# An Antibody Fv at the Helix and Strand Surface of a DUF3303 Protein

The target was a DUF3303 domain-containing protein: MPYLLVNIYFPPHKGQEIGKKTLEVFQKFPEDPSIAKRVLQGAVMRTKNGILSMSVSEIPEGKLEEAIDRTNELLDAFSEIEGVNAEVLTVATLVEAMEMIGLKMPS

The starting binder was an antibody Fv with heavy and light variable domains: VH: QVQLQQSGPRLVRPSQTLSLTCAISGDSITNGNNVWSWIRQSPSRGLEWLGRTFVFLKPDNKYAVSVESRITVNPDTSRNQFTLQLNSVTPEDTALYYCARHNMLRIRGYDRDYWGQGTLVTVSS VL: QSALTQPASVSGSPGQSITISCTGTSSDVRLLKNVHWYQQHPDKAPKVLLYEVNKRASGVSSRFSGSKSGNTASLTISGLQAEDQADYHCQSSDSNYRGVFGGGTKLTVL

Here is the predicted structure of the unmutated complex.
């Protein structure tokens, strides 16, 4: 089961607007663990590219396409705010990466 | 820049297997955000989506219902290419065949769509 | 047969605006969620014009715009030009994430 990382970068002066949009988005897109289980919901830091909000979800087997589709809908809501950039990254778990090279993680 | 180069026979006899290859340059088939598709076009049916492979750690394939009993899409990660196999062809499988890449993620700066130049395959005796 | 229905042909004169429709069945709730539009000139592969309903691909003129209302997506071409004469295809995915193309529309510039 891979992770889906969602990074949202925004200008610091857009913080209030982003905050309000985030509340709207959580109401419109409540967690559905059958598609994506939240692991980290909005960790925030300053970067050279503005404020970064990071989110991580664990994706059930066979659900990656559906999770990406839902994520794209979520990001549409933020795209109307000027200066917002987002990226979506698909990453393997350590267990999955070890299995690819023929190794097993301790249970 | 991404390029998709198609190869394969242009004439196939009825009941045989149609095999086409799509070679990828400028991107990796294992880029976990891209879907690699086969589409065909004929005057009577227009554009017809046949199937796609989505390769992240292992292939995840989907096929059109109309051909799902006869089609296989095979990624080859070592050669950075993917193939179409369509079994038991009939003259109705005569079409212009395309491979394509579609990006599913919102990563700025990625071109969304790349298509091969097409291969006209005729199925006849 | 396609679950996406387009008119077989449309025509317009230079300088006019035309609209090409793409209508899906309401029984598949995903079918018109994200509609893409392709332009295809003779002997060429299709090229994406619009993706995700209304987003223009790189290098596409602002004369091309897209919208969606109900179970119908629309491609609008304003300021029609001779080079706009081509086939236009809508494309989406169904609820099982299989690709679906419309039947295509031949645009004639008079």
């Amino acid at each position: 089961m891979p992770y889906l990382l969602v990074n949202i970068y925004f200008p610091p002066h857009k913080g209030q607007e982003i905050g309000k949009k985030t509340l709207e988005v959580f109401q419109k897109f409540p967690e559905d663990p059958s598609i994506a289980k939240r692991v980290l919901q909005g960790a925030v830091m300053r970067t050279k590219n503005g404020i970064l909000s990071m989110s991580v979800s664990e994706i059930p087997e066979g659900k990656l396409e559906e999770a990406i589709d839902r994520t794209n809908e979520l990001l549409d809501a933020f795209s109307e705010i000027e200066g917002v950039n987002a990226e979506v990254l698909t990453v393997a778990t350590l267990v999955e990466a070890m299995e690819m090279i023929g190794l097993k993680m301790p249970s | 820049q991404v390029q998709l180069q198609q190869s394969g026979p242009r004439l196939v006899r009825p009941s045989q297997t149609l095999s086409l290859t799509c070679a990828i340059s400028g991107d990796s088939i294992t880029n976990g955000n891209n879907v690699w598709s086969w589409i065909r076009q004929s005057p009577s049916r227009g554009l017809e989506w046949l199937g796609r492979t989505f390769v992240f750690l292992k292939p995840d394939n989907k096929y059109a219902v109309s051909v799902e009993s006869r089609i296989t899409v095979n990624p080859d990660t070592s050669r950075n290419q993917f193939t179409l196999q369509l079994n038991s062809v009939t003259p109705e499988d005569t079409a212009l065949y395309y491979c394509a890449r579609h990006n599913m993620l919102r990563i700025r700066g990625y071109d969304r769509d790349y298509w091969g130049q097409g291969t006209l395959v005729t199925v006849s005796s | 047969q396609s679950a996406l229905t387009q008119p077989a042909s449309v025509s317009g004169s230079p300088g006019q605006s035309i609209t090409i429709s793409c209508t899906g069945t309401s029984s598949d709730v995903r079918l018109l969620k994200n509609v893409h539009w392709y332009q295809q000139h003779p002997d060429k592969a299709p090229k994406v014009l619009l993706y995700e309903v209304n987003k223009r691909a790189s290098g596409v003129s602002s004369r091309f715009s897209g919208s969606k209302s109900g179970n119908t997506a629309s491609l609008t071409i304003s300021g029609l030009q001779a080079e706009d004469q081509a086939d236009y295809h809508c494309q989406s995915s169904d609820s099982n994430y299989r690709g679906v193309f419309g039947g295509g529309t031949k645009l004639t510039v008079l």

The site had two chemical characters. A helical stretch of the target presented the acidic residues E65, E66, D69, E73 and D76. Alongside them lay a less polar surface, formed by helical L64 and I68, strand residues V88, T90 and V91, and loop residues P2 and A92. The starting Fv met the acids mainly with arginines and lysines, and the less polar surface with hydrophobic side chains from CDR-H2 and CDR-H3.

Binder residues are marked heavy or light and are numbered sequentially along each chain, without an antibody numbering scheme. All structures and outcomes were computed predictions, and none was checked by experiment. Each mutant was made from the running best and compared with it.

## CDR-H3, CDR-L3 and the charged contacts

The first mutant combined heavy R108→G with light Y97→H. Heavy R108, in CDR-H3, had only grazed target N85, whereas light Y97, in CDR-L3, had rested against target E65, E66 and D69. Predicted affinity was compromised, and the starting design remained the running best. The mutant could not be placed reliably on the target, so no new contacts could be read. Glycine may have loosened its loop, or histidine may have covered the helix less well, but the pair did not separate these effects.

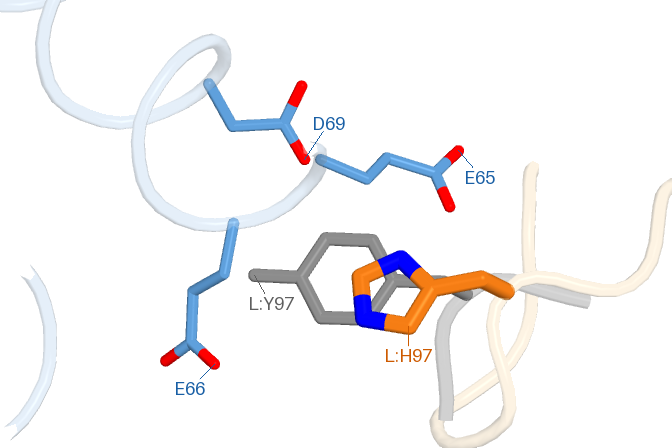
Light Y97→H is shown with the old side chain in gray, the new one in orange, and target E65, E66 and D69 in blue. Here and below, any dashes link polar atoms that lie close in one sampled model; the text goes by what most predictions agree on, which may be fewer bonds.

The next mutant paired light Y97→H with heavy R52→N in CDR-H2. The arginine had formed a salt bridge with target E65, one of the acids under the tyrosine. With both replacements introduced, the computed affinity fell, and neither was kept. The binding geometry was again uncertain. Short, neutral asparagine could not have reproduced the salt bridge, although its share of the loss was unknown.

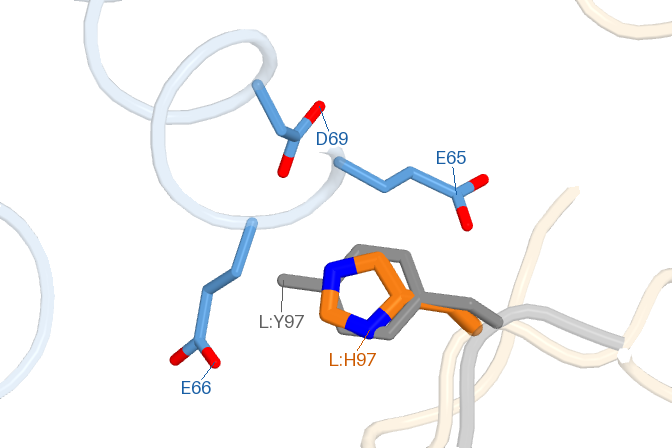
Light Y97→H, one replacement of this pair, is shown beside target E65, E66 and D69.

Heavy R108→W was examined alone, putting a large aromatic side chain where arginine had brushed target N85. The prediction was for reduced binding, and the arginine stayed. No dependable model of the complex emerged, and so marginal an original contact did not explain the result. Heavy R108 may have supported the shape of its loop or supplied useful positive charge near an acidic target.

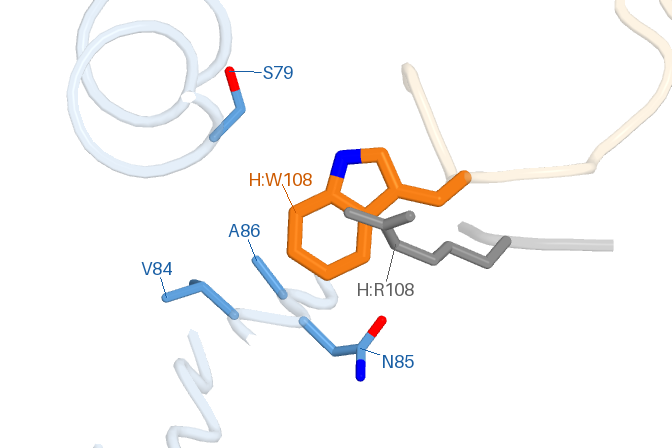
Heavy R108→W is shown near target S79, V84, N85 and A86, with the mutant laid onto the earlier design's pose.

## The heavy loops over the hydrophobic surface

Heavy F54→L exchanged an aromatic ring in CDR-H2, which had lain against target L64, for a smaller branched side chain. Relative to the running best, it was predicted to be highly beneficial for binding, and this mutant became the new running best. The leucine touched both L64 and E65 of the target. Elsewhere, heavy I107 came to rest on target L75, and light Y97 gained a hydrogen bond to target D69. These distant changes suggested that leucine let the whole Fv settle more comfortably along the helix.

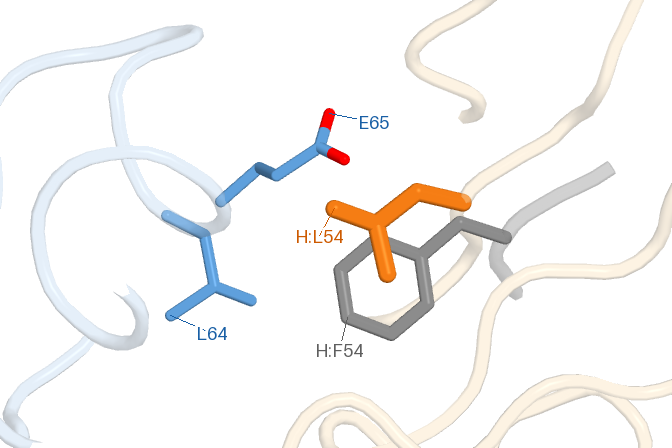
Heavy F54→L is shown with target L64 and E65.

On that background, heavy F56→Q was combined with heavy L105→H. The phenylalanine, in CDR-H2, had covered target P2, T90, V91 and A92, while the leucine, in CDR-H3, had contacted target V88. Modelled affinity was severely compromised, and the pair was dropped.

Glutamine retained target V91 and A92 but no longer packed against P2 or T90. Histidine touched target I68 and V88 and hydrogen-bonded to the V88 backbone. Heavy L57 picked up target A97, while heavy R106 lost a backbone hydrogen bond with target N72. Burying polar groups against a largely hydrophobic surface probably cost more than the new contacts returned, though neither replacement could be blamed alone.

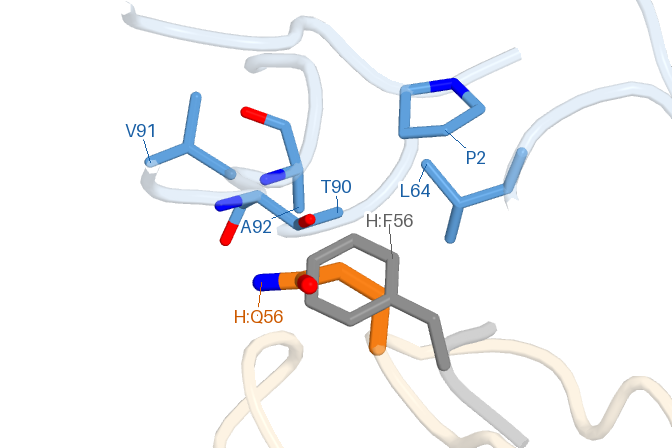
Heavy F56→Q is shown among target P2, L64, T90, V91 and A92.

Heavy L105→Y changed only the leucine beside target V88. With tyrosine introduced, the predicted affinity fell, and leucine was retained. The ring lay against target I68 and V88, the new residue hydrogen-bonded to target T90, and light K33 gained a salt bridge with target D69. These added contacts did not account for the loss. The bulky ring may have been awkward to accommodate, or its hydroxyl costly to remove from water.

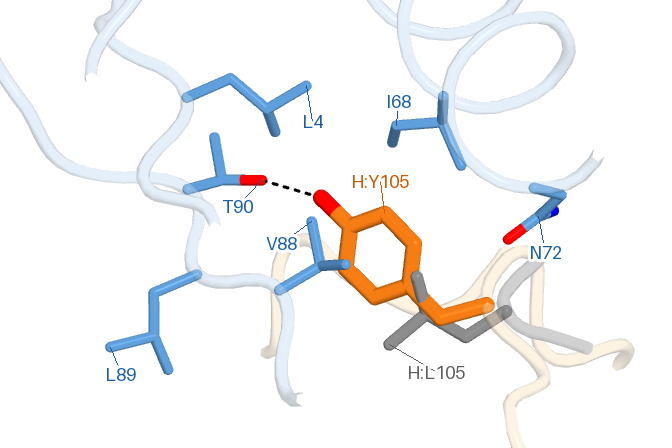
Heavy L105→Y is shown with target L4, I68, N72, V88, L89 and T90.

## Along the helix, from target E65 to D69

Light Y97→H was next examined by itself. In the running best, the tyrosine lay across target E65, E66 and D69 and hydrogen-bonded to D69. The prediction was for weaker binding, so the replacement was set aside. Histidine still met target E65 and E66 but lost both the packing and the hydrogen bond at D69, apparently because it was too short. This replacement could therefore have contributed to the losses of the two earlier mutants that contained it.

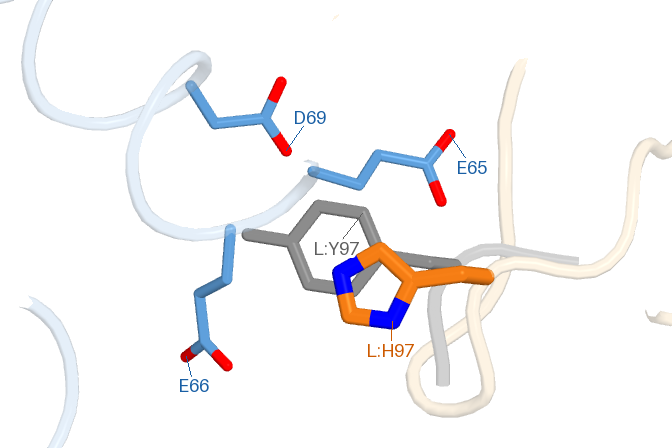
Light Y97→H is shown against target E65, E66 and D69.

Heavy R52→Y put a neutral aromatic residue in place of the arginine paired with target E65. It was expected to be strongly detrimental to binding relative to the running best, and it was not carried forward. No trustworthy placement of the Fv was obtained. Together with the earlier asparagine mutant, the result suggested that this position needed a positive charge within reach of the glutamate, for which bulk and a hydroxyl were poor substitutes.

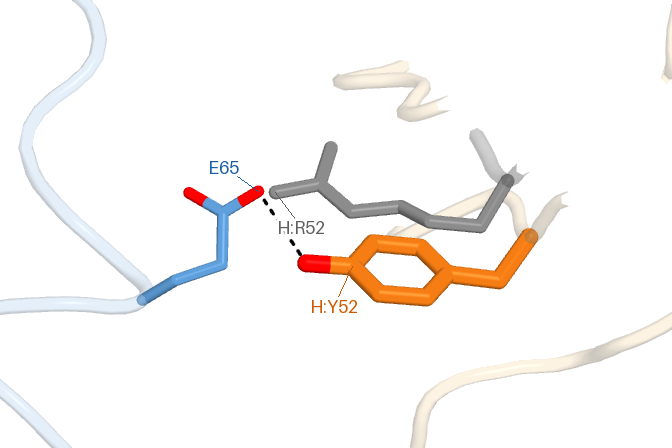
Heavy R52→Y is shown with target E65.

Light Y97→N substituted a small amide for the ring that spanned target E65, E66 and D69. Predicted affinity was badly compromised, and tyrosine stayed. Asparagine packed against target E65 alone and made no hydrogen bond to D69. The order of tyrosine, histidine and asparagine followed their decreasing coverage of the helix, which implied that a hydrogen-bonding group was of little use here without sufficient reach.

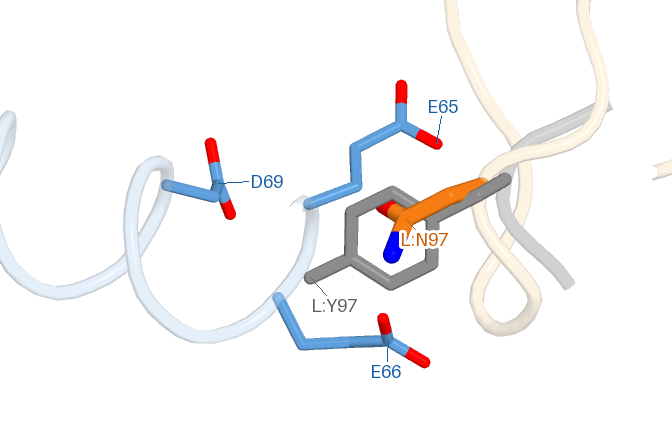
Light Y97→N is shown beside target E65, E66 and D69.

Heavy L105→I moved the branch point of a side chain that, in the running best, packed only against target V88. With isoleucine introduced, the computed affinity rose, and the replacement joined heavy L54 in a new running best. Isoleucine bridged target I68 on the helix and V88 on the strand. Histidine and tyrosine had reached the same pair, so the advantage probably lay in doing so with a compact, wholly nonpolar side chain.

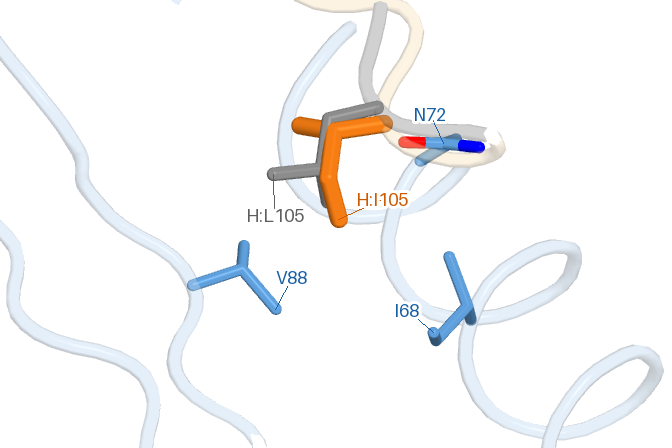
Heavy L105→I is shown with target I68, N72 and V88.

Light Y97→N was then examined on this new background, where the tyrosine still covered target E65, E66 and D69 and kept its hydrogen bond. The prediction was for greatly reduced binding, and the running best was unchanged. Asparagine only skimmed target E65 and E66, and the salt bridge between light R30 and target D69 also disappeared. The tyrosine may thus have helped to hold neighboring light-chain contacts in place.

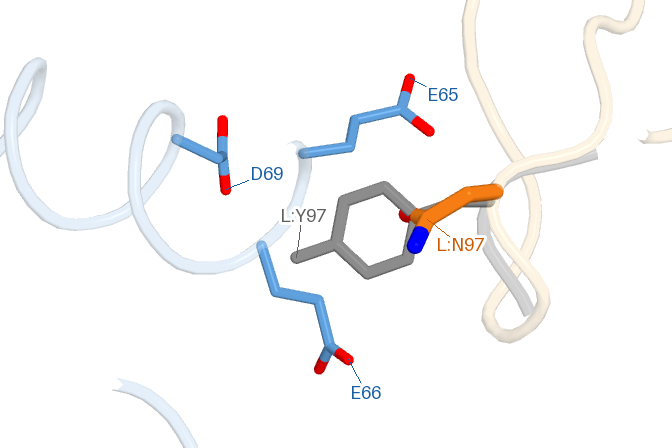
Light Y97→N is shown with target residues E65, E66 and D69.

## CDR-L1, CDR-H1 and CDR-H2

Heavy L54→N was combined with light N34→Y in CDR-L1. At this stage the leucine rested on target L64, while the light-chain asparagine scarcely reached target D69. The pair was predicted to be detrimental relative to the running best and was discarded.

Heavy N54 made only glancing contact with target L64. Light Y34 packed against target D69 and hydrogen-bonded to E73, but light Y97 lost its own packing on D69. Heavy N33 also gained a hydrogen bond to the backbone of target V88. Lost hydrophobic contact or competition between the two tyrosines could have explained the outcome, but neither replacement was tested alone.

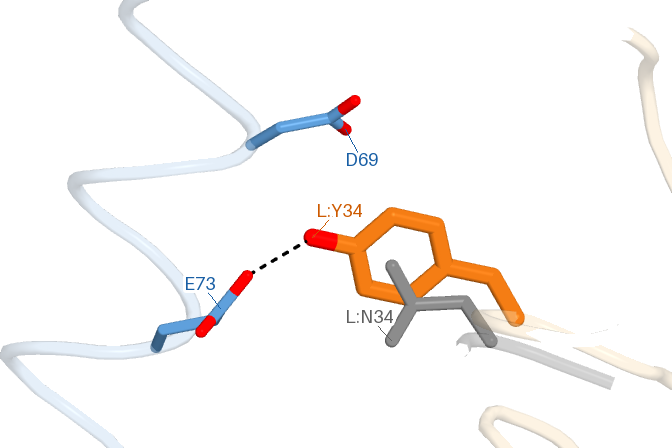
Light N34→Y is shown with target D69 and E73.

Heavy N33→M and heavy V35→L were made together in CDR-H1. The asparagine had hydrogen-bonded to target T90, and the valine had just brushed target E65. Predicted affinity improved, and both replacements entered the running best. Methionine gave up the hydrogen bond and only grazed target V88 and T90, whereas the longer leucine packed against E65. Heavy N31 gained a backbone hydrogen bond with target T90, and heavy L54 regained contact with target E65. Closer packing around that glutamate and a small adjustment of the loop were plausible causes, with the credit belonging to the pair.

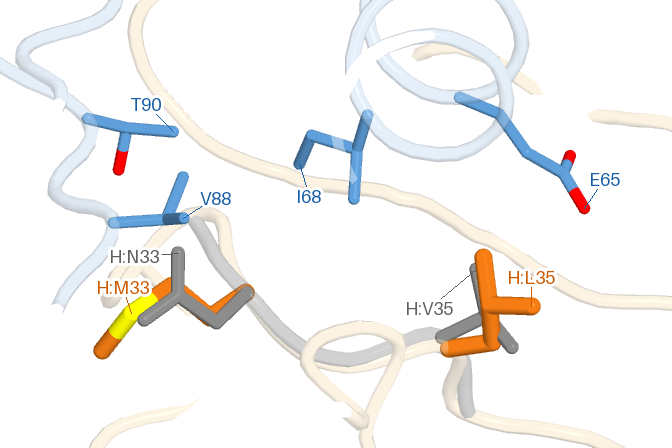
Heavy N33→M and heavy V35→L are shown with target E65, I68, V88 and T90.

Heavy L54→Y placed an aromatic ring where leucine had touched target L64 and E65. With tyrosine introduced, the modelled affinity fell, and leucine was kept. The ring held target L64 but not E65. Heavy L57 shifted from target M1 and P2 to M100, heavy K62 gained a salt bridge with target E65, and heavy N31 lost its backbone hydrogen bond with target T90. As with the original phenylalanine, a ring at this position appeared to seat the surrounding loops less favorably.

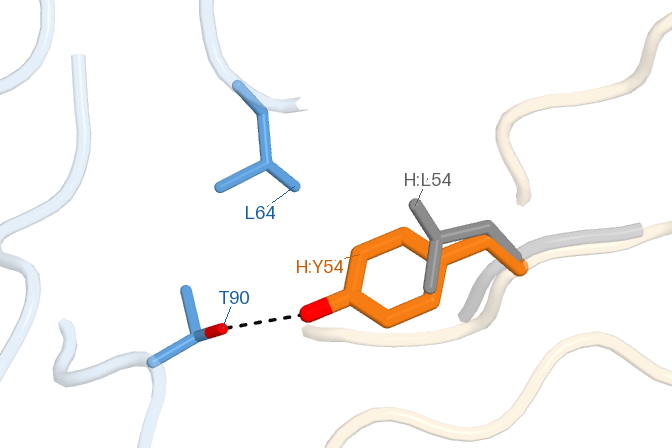
Heavy L54→Y is shown near target L64 and T90, with the old binder laid onto the new pose.

## The interface as a whole

The best design overall carried heavy N33→M, V35→L, F54→L and L105→I, with the light chain unchanged: VH: QVQLQQSGPRLVRPSQTLSLTCAISGDSITNGMNLWSWIRQSPSRGLEWLGRTLVFLKPDNKYAVSVESRITVNPDTSRNQFTLQLNSVTPEDTALYYCARHNMIRIRGYDRDYWGQGTLVTVSS VL: QSALTQPASVSGSPGQSITISCTGTSSDVRLLKNVHWYQQHPDKAPKVLLYEVNKRASGVSSRFSGSKSGNTASLTISGLQAEDQADYHCQSSDSNYRGVFGGGTKLTVL

It was predicted to bind far better than the starting design, although confidence in its modelled interface was only moderate.

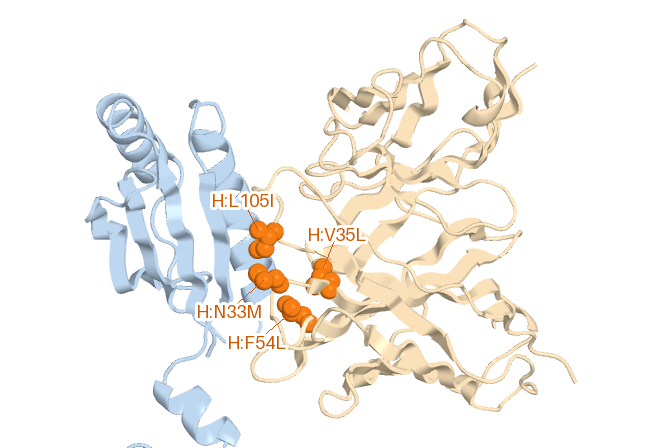
The whole final complex is shown with the target in pale blue, the binder in pale orange, and the side chains that differ from the start as orange spheres.

Along the acidic helix, the predictions favored positive charge and adequate reach: arginine at heavy 52 against target E65, and tyrosine at light 97 spanning target E65, E66 and D69. Heavy K58, heavy R106, light R30 and light K33 formed further salt bridges with target E61, D76, D69 and E73, respectively, though these positions were never varied. Heavy R108 was best left in place despite its slight contact.

On the less polar surface, the predictions favored compact aliphatic side chains, with leucine at heavy 54 against target L64 and isoleucine at heavy 105 between target I68 and V88. Heavy M33 and L35 were favored as a pair. Heavy F56 covered the patch around target P2 and V91, although it was replaced only in a double mutant. The predictions argued against aromatic rings at heavy 54 or 105, shorter side chains at light 97, loss of the charge at heavy 52 and, less certainly, polar replacements over the hydrophobic surface, even where a mutant gained a hydrogen bond.